The target is a DUF4176 domain-containing protein, and the sequence used may represent a single domain of it. Its binding site combines β-strands, neighbouring loops and a helical face rich in aromatic residues.

Target sequence: MNNKNKNKELLPLGSIVYLQEGTQKLMIIGRGVIFDDEETGKQAFADYMGILYPMGFQTESTIFFQHENIDKVVFVGYSDEEEGRFLEVYEKWTKTLTIPKKEIK

Starting 84-residue minibinder: SKPNYKKQVIFFRGYNSVQGTVLAKGKLTDKEAEEIMKETIKRAKKQLKTVQKIRPEAKELIGTVFVFLGNKLIKQKTFIYRVN

Structure prediction before any mutation:
Amino acid sequence: MNNKNKNKELLPLGSIVYLQEGTQKLMIIGRGVIFDDEETGKQAFADYMGILYPMGFQTESTIFFQHENIDKVVFVGYSDEEEGRFLEVYEKWTKTLTIPKKEIK
Amino acid sequence: SKPNYKKQVIFFRGYNSVQGTVLAKGKLTDKEAEEIMKETIKRAKKQLKTVQKIRPEAKELIGTVFVFLGNKLIKQKTFIYRVN
């Protein structure tokens, strides 16, 4: 079995999901984000940055999460040829990234 | 010496670009906002170098930095990172 297939399912921007133990829908508005993690004082990596649906972007309500944190996909966002090119770059980038993924319960 | 603000800095990497977004909360002076902008631009340029390694054919790369205080955008700068 090829472990490379685990990342083929990265959701497009605009996808709507529920997280494990979450009761509100999130819309994905960022992918492959690097942020300063307050808990560690170091940079961390997340597959997704989400906002609360339908309220939208609010600086205090942005949520970082990983693909494995998703419980249910409500809506899969728009995808075209540019999505394919992004995913190729994303895969190359994640192979060279030294910044750790944020472990989210 | 402790600042009267907290911030979170998020970098997004595009095909030919990097965006740094600063989300600040608290009391932020004009001088502190300017220092945050300058620091974040330097960090964005480091990220743009990594984009360049993946895109060696790129002639110009774009950096953008936003600084928010609460929900208010207080600073924005876009710059071109020229290769060679």
């Amino acid at each position: 079995m090829n472990n490379k297939n685990k990342n083929k399912e990265l959701l497009p921007l605009g996808s709507i999901v529920y997280l494990q133990e979450g009761t509100q829908k999130l819309m994905i508005i960022g992918r492959g984000v690097i942020f300063d993690d307050e808990e560690t004082g170091k940079q961390a990596f997340a597959d997704y940055m989400g906002i609360l649906y339908p309220m939208g972007f609010q600086t205090e309500s942005t949520i970082f999460f990983q693909h494995e944190n998703i419980d249910k996909v409500v809506f899969v966002g728009y995808s075209d040829e540019e999505e394919g090119r992004f995913l190729e770059v994303y895969e190359k980038w994640t192979k060279t990234l030294t910044i750790p993924k944020k472990e989210i319960k | 010496s402790k600042p009267n603000y907290k911030k979170q800095v998020i970098f997004f990497r595009g095909y030919n670009s990097v965006q740094g977004t600063v989300l600040a909360k608290g009391k932020l002076t004009d001088k502190e906002a300017e220092e945050i902008m300058k620091e974040t631009i330097k960090r964005a340029k480091k990220q743009l170098k990594t984009v360049q390694k993946i895109r060696p054919e790129a002639k110009e790369l774009i950096g953008t930095v936003f600084v928010f205080l609460g929900n208010k955008l207080i600073k924005q700068k876009t710059f071109i990172y020229r290769v060679n």

All structures and binding effects described here are computed estimates that only experiments could confirm. The binder's first strand pairs with the target backbone at I34 and D36. Each round makes one or more replacements in the template, the best binder so far, which stays unchanged unless a variant outranks it.

Round 1 tests I10W+N71L, and predicted binding worsens. In the template, first-strand I10 rests against target V33, M49 and F64, while loop residue N71 hydrogen-bonds to the backbone of target T59. The variant cannot be placed reliably. Tryptophan may crowd the hydrophobic patch, and leucine has no side-chain hydrogen-bonding group, so either could be responsible.

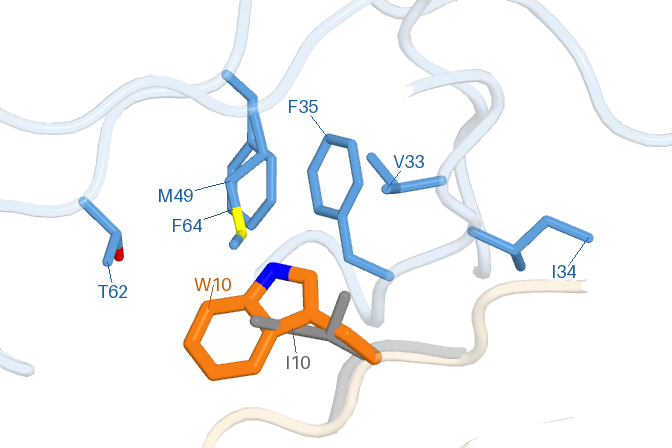
I10W is laid onto the template pose near target V33, M49 and F64, with the old side chain gray, the new one orange and target residues blue. Each close-up shows one of several predicted models, with close polar atoms joined by dashes; the text goes by what most predictions agree on, which may be fewer bonds.

With Q8N+V9D, the round 2 binder likely ranks below the template. Both positions lie in the first strand, where Q8 touches target F64 and V9 pairs with the backbone of target D36. No dependable pose emerges, but asparagine shortens the reach of position 8, and aspartate may be repelled by target D36.

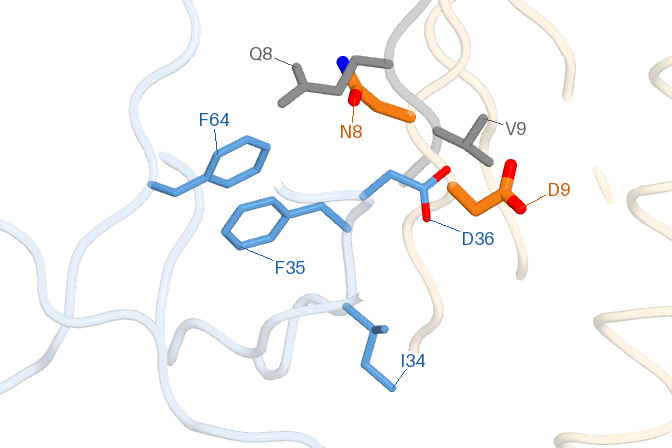
Q8N+V9D is shown with target I34, F35, D36 and F64.

In round 3, the binder with F11Q+L23A should bind less avidly than the template. First-strand F11 pairs with the backbone of target I34, and second-strand L23 leans on target T59. Both replacements remove nonpolar surface, a possible cause, although the variant's contacts are uncertain.

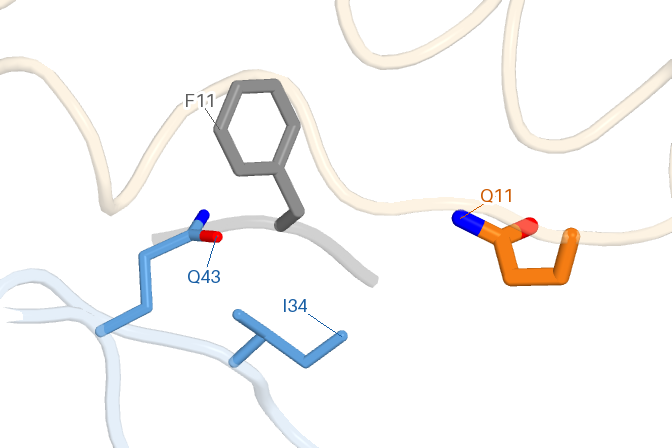
F11Q is laid onto the template pose beside target I34 and Q43.

Round 4 concerns I54V, in the first helix, and predicted binding holds. I54 contacts target W93, whereas valine meets target V89, K92 and W93, and binder V51 also reaches W93. A smaller branched hydrophobe thus appears acceptable, but it brings no clear advantage and is not retained.

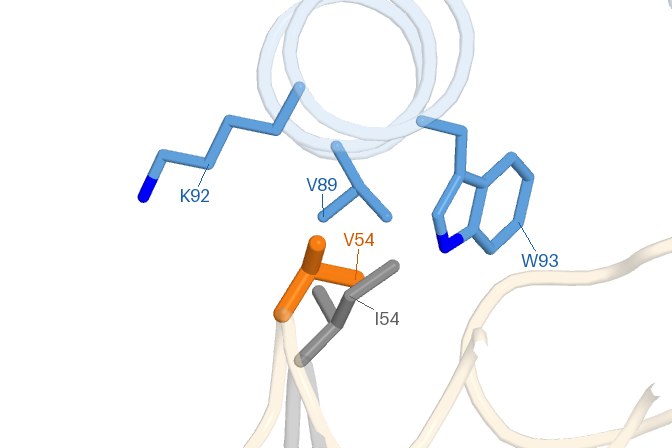
I54V is shown with target V89, K92 and W93.

With R13K+R55P, the round 5 variant likely falls below the template as a binder. First-strand R13 lies against target W93, and loop residue R55 has no consistent partner. The new pose is unresolved. Lysine may cover the indole less well than arginine, or proline may distort the loop.

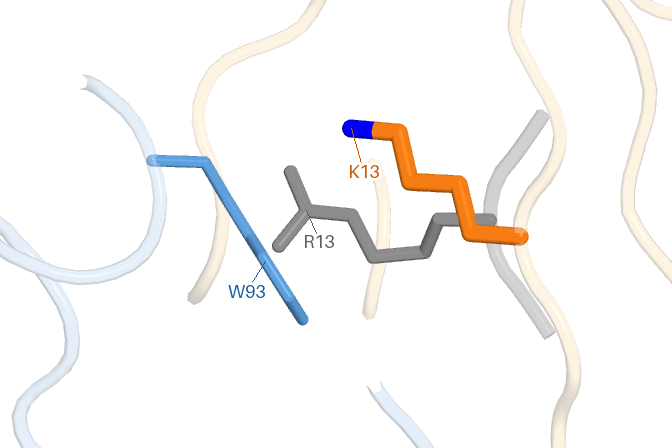
R13K is shown beside target W93.

In round 6, the binder with V51L+F68Y should bind more avidly than the template. In the first helix, V51 has no lasting contact, but the longer leucine reaches target W93. Third-strand F68 grazes target T59, and tyrosine finds no regular partner. Binder R13 gains contact with target I34 and a hydrogen bond to the G32 backbone, and the binder's G14 backbone bonds to target W93, while Q8 leaves target F64. Better burial of W93 is a plausible cause, though neither replacement is tested alone. Both are carried forward.

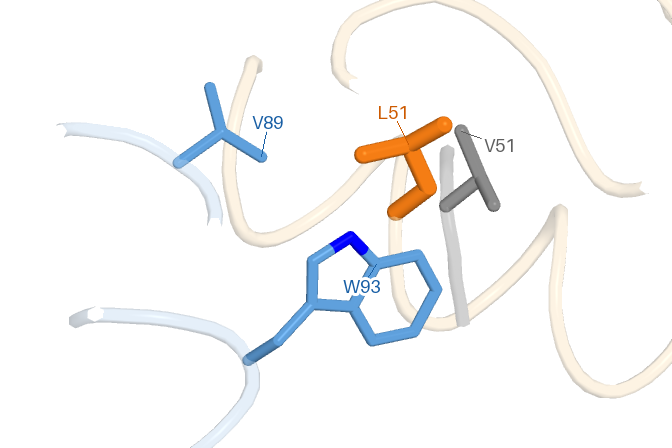
V51L is shown with target V89 and W93.

Round 7 examines Q8Y+Y15K, and predicted binding worsens sharply. Template Q8 contacts target F35 and hydrogen-bonds to the D36 backbone. Loop residue Y15 bonds to target E82 and lies across R85, F86 and V89. The variant has no reliable pose. Lysine may substitute poorly for a ring on this helical surface, and tyrosine may not fit at position 8.

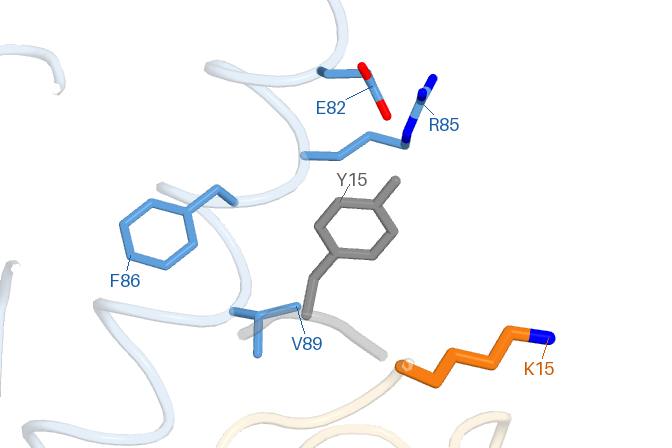
Y15K is laid onto the template pose near target E82, R85, F86 and V89.

With R13Y, the round 8 binder likely ranks below the template. Tyrosine keeps contact with target W93 but gives up target I34 and the hydrogen bond to G32. Binder G14 loses its bond to W93, and Y15 loses target E82 and F86, although Q8 regains target F64. The rigid ring seems to unsettle the adjoining loop.

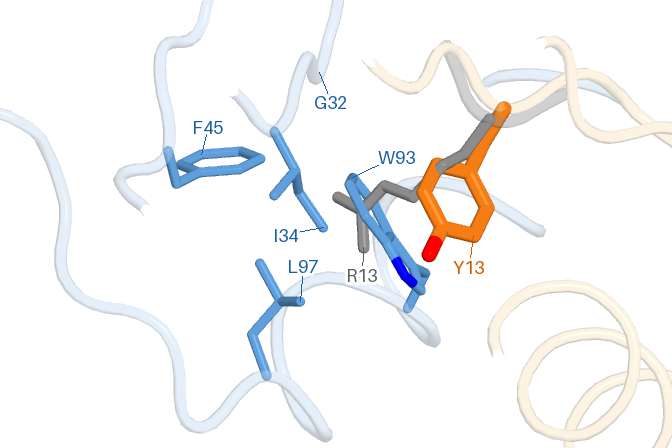
R13Y is shown with target G32, I34 and W93.

In round 9, the binder with F11N+L51V should bind less avidly than the template. Restoring valine removes that position's contact with target W93. The pose also shifts: N11 bonds to the backbone of target R31, where F11 paired with I34, and Q8 replaces V9 opposite target D36. Binder I10 loses target V33 and M49, consistent with a strand slipping out of register.

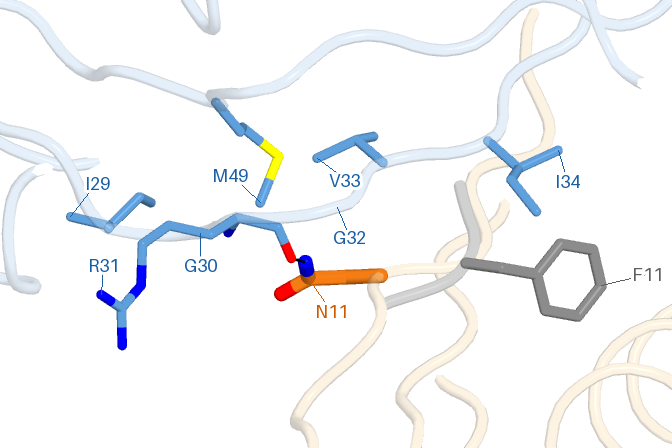
F11N is shown with target R31, G32, V33 and I34.

Round 10 tests I10Y+G14Y, and computed binding deteriorates greatly. Template I10 sits among target V33, F35, M49 and F64, and the backbone of loop residue G14 bonds to target W93. The new contacts cannot be assigned. As with tryptophan in round 1, a large ring may overfill position 10, but the loop could also need glycine's flexibility.

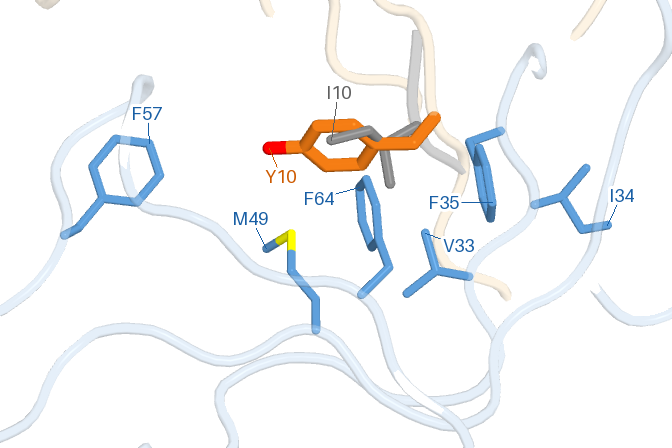
I10Y is shown with target V33, F35, M49 and F64.

With V18D, the round 11 binder likely ranks far below the template. Second-strand V18 touches target W93, and the variant yields no trustworthy pose. Because this replacement stands alone, it suggests that a charge is costly at this nonpolar contact, whether through burial at the interface or disruption of the binder's own strand.

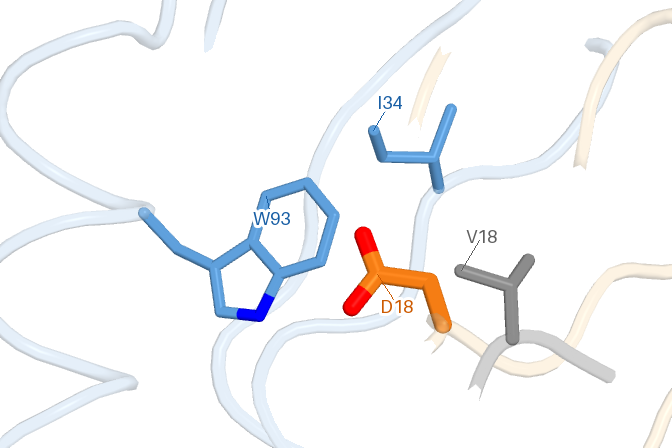
V18D is laid onto the template pose near target I34 and W93.

In round 12, the binder with V9S+K25H should bind much less avidly than the template. V9 pairs with target D36, and second-strand K25 forms a salt bridge with target E60. The variant's placement is uncertain. Serine favors strands less than valine does, and a mostly neutral histidine would probably weaken the ion pair.

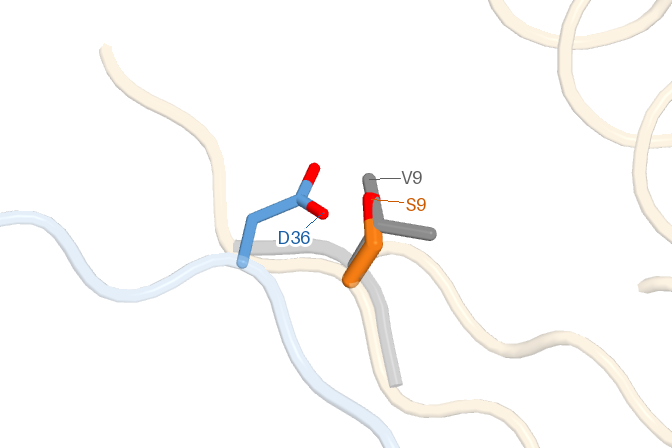
V9S is laid onto the template pose beside target D36.

Round 13 concerns R13L+T21I, and predicted binding improves. R13 bonds to the target G32 backbone and touches I34 and W93, whereas L13 pairs through its backbone with target R31 and G32 and nestles against G32, F86, Y90 and W93. Binder V9 adds a bond to target D36 and I54 reaches target V89, while I10 loses target V33 and the G14 and Y15 hydrogen bonds lapse. Leucine appears to suit the aromatic pocket. Second-strand position 21 has no persistent target contact before or after, but could contribute through the fold. Both replacements enter the template.

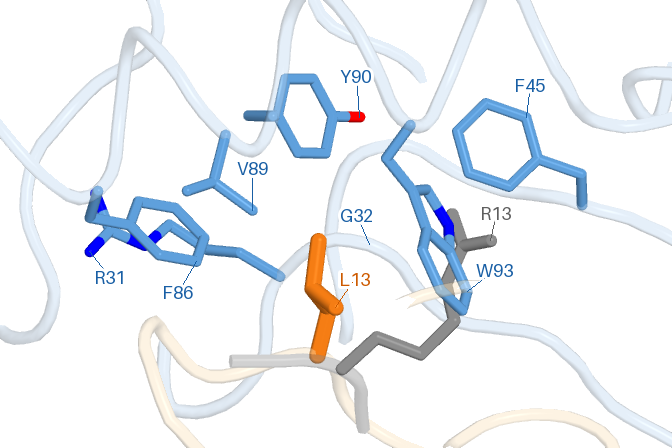
R13L is shown with target R31, G32, F86, Y90 and W93.

With Q8M+I54K, the round 14 binder likely falls far below the template. Q8 hydrogen-bonds to the target D36 backbone and touches F64, while I54 meets target V89, K92 and W93. No convincing pose is obtained. Methionine lacks the bonding amide, and lysine would bring positive charge to a largely nonpolar contact beside target K92, so both may contribute.

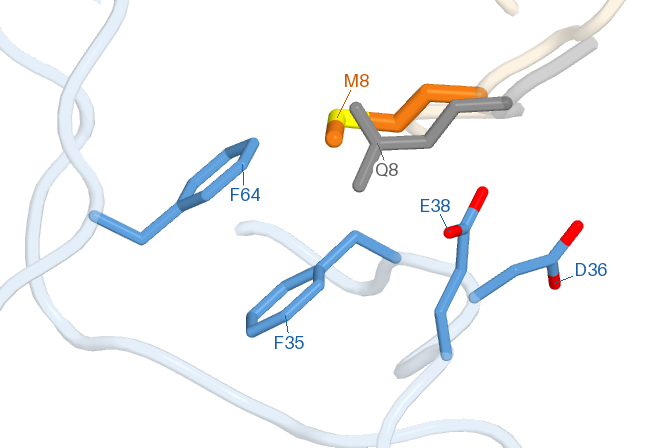
Q8M is shown with target F35, D36, E38 and F64.

In round 15, the binder with L13T+L23M should bind far less avidly than the template. Of leucine's target partners, T13 keeps only W93, losing F86, Y90 and the pairing with R31 and G32. M23 retains target T59 and adds F57. Elsewhere, binder I10 trades target F35 for V33, and the V9 and I54 gains of round 13 disappear. These changes point toward an underfilled pocket at position 13, without clearing L23M.

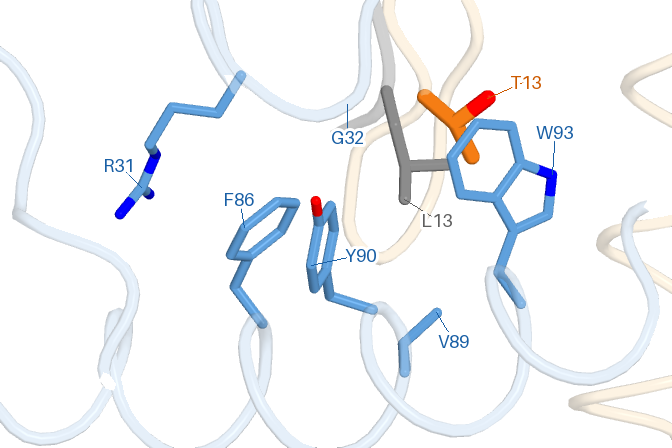
L13T is shown with target R31, G32, F86, Y90 and W93.

Round 16 examines Q8T, and predicted binding worsens. Glutamine bonds to the target D36 backbone and touches F64, whereas threonine only brushes target D36 and E38. Along the strand, V9 loses a bond to target D36, I10 loses target F35, and L13 no longer pairs with target R31. Glutamine's reach and amide may help seat the whole strand.

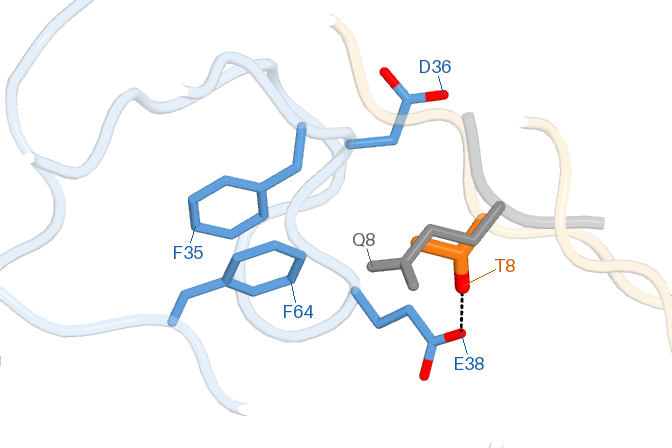
Q8T is shown with target F35, D36, E38 and F64.

With F12I, the round 17 binder likely ranks above the template. Both side chains at this first-strand position contact target G30, V33 and M49, and the only other change is that binder I10 leaves target F35. The contacts do not explain the gain, although isoleucine's β-branched shape may suit the strand. F12I is carried forward.

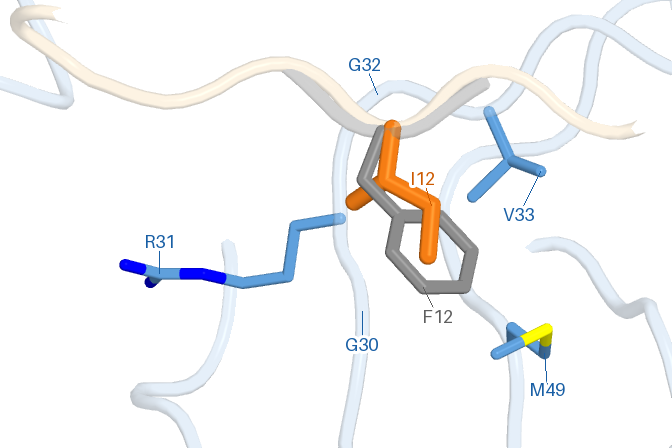
F12I is shown with target G30, V33 and M49.

In round 18, the binder with K25N+T50I should bind about as avidly as the template. K25 now only skims target E60, so little may be lost when asparagine makes no regular contact. In the first helix, I50 touches target T96 as T50 does, and binder Q47 gains target I34. Neither replacement is kept.

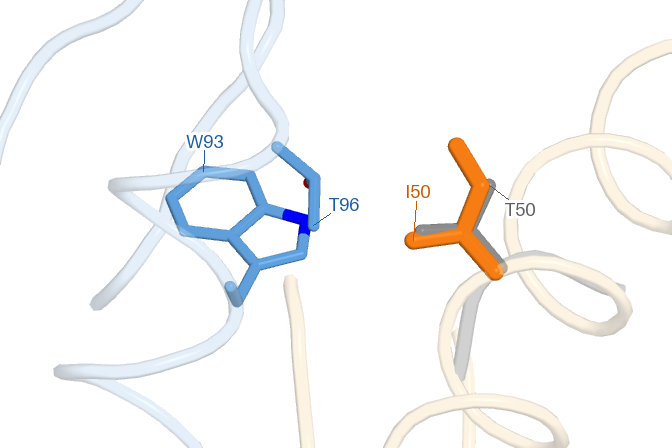
T50I is shown with target W93 and T96.

Round 19 tests R55N, and predicted binding holds. Asparagine preserves the loop's contact with target V89, although binder I54 loses its own contact with that residue. Arginine's charge appears dispensable here, and the template is unchanged.

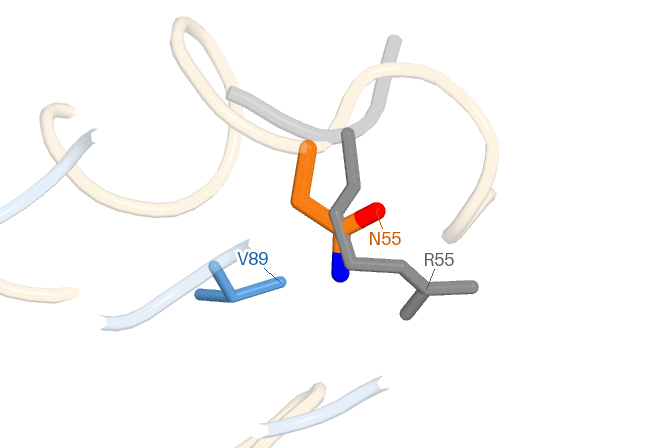
R55N is shown beside target V89.

The best design overall is the round 17 variant, which carries F12I+R13L+T21I+V51L+F68Y. It is predicted to bind far better than the starting design, with a confidently modelled interface.

Final sequence: SKPNYKKQVIFILGYNSVQGIVLAKGKLTDKEAEEIMKETIKRAKKQLKTLQKIRPEAKELIGTVFVYLGNKLIKQKTFIYRVN

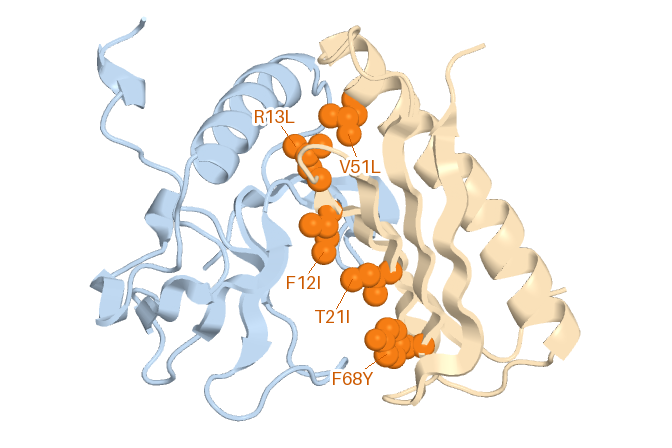
The final complex is shown with the target pale blue, the binder pale orange and side chains that differ from the start as orange spheres.

The predictions favor a binder whose first strand pairs with target R31, G32, I34 and D36. Along that strand they prefer glutamine at position 8, isoleucine at 12 against target V33 and M49, and leucine at 13 among target F86, Y90 and W93. Binder V9, I10 and F11 appear worth retaining, although each is replaced only in combination.

Against the target helix, the models favor nonpolar or aromatic side chains at binder positions 15, 18, 51 and 54. At the margins, binder R43 forms a salt bridge with target D36, while L23, Y68, G70 and N71 engage the target loop around T59. Binder N25 with I50, V54 and N55 are tolerated without clear benefit.

Single replacements argue against threonine at binder position 8, tyrosine at 13 and especially aspartate at 18. With less certainty, the paired replacements disfavor large rings at 10 and 14, polar residues at 9 and 11, threonine at 13, and lysine at 15 or 54.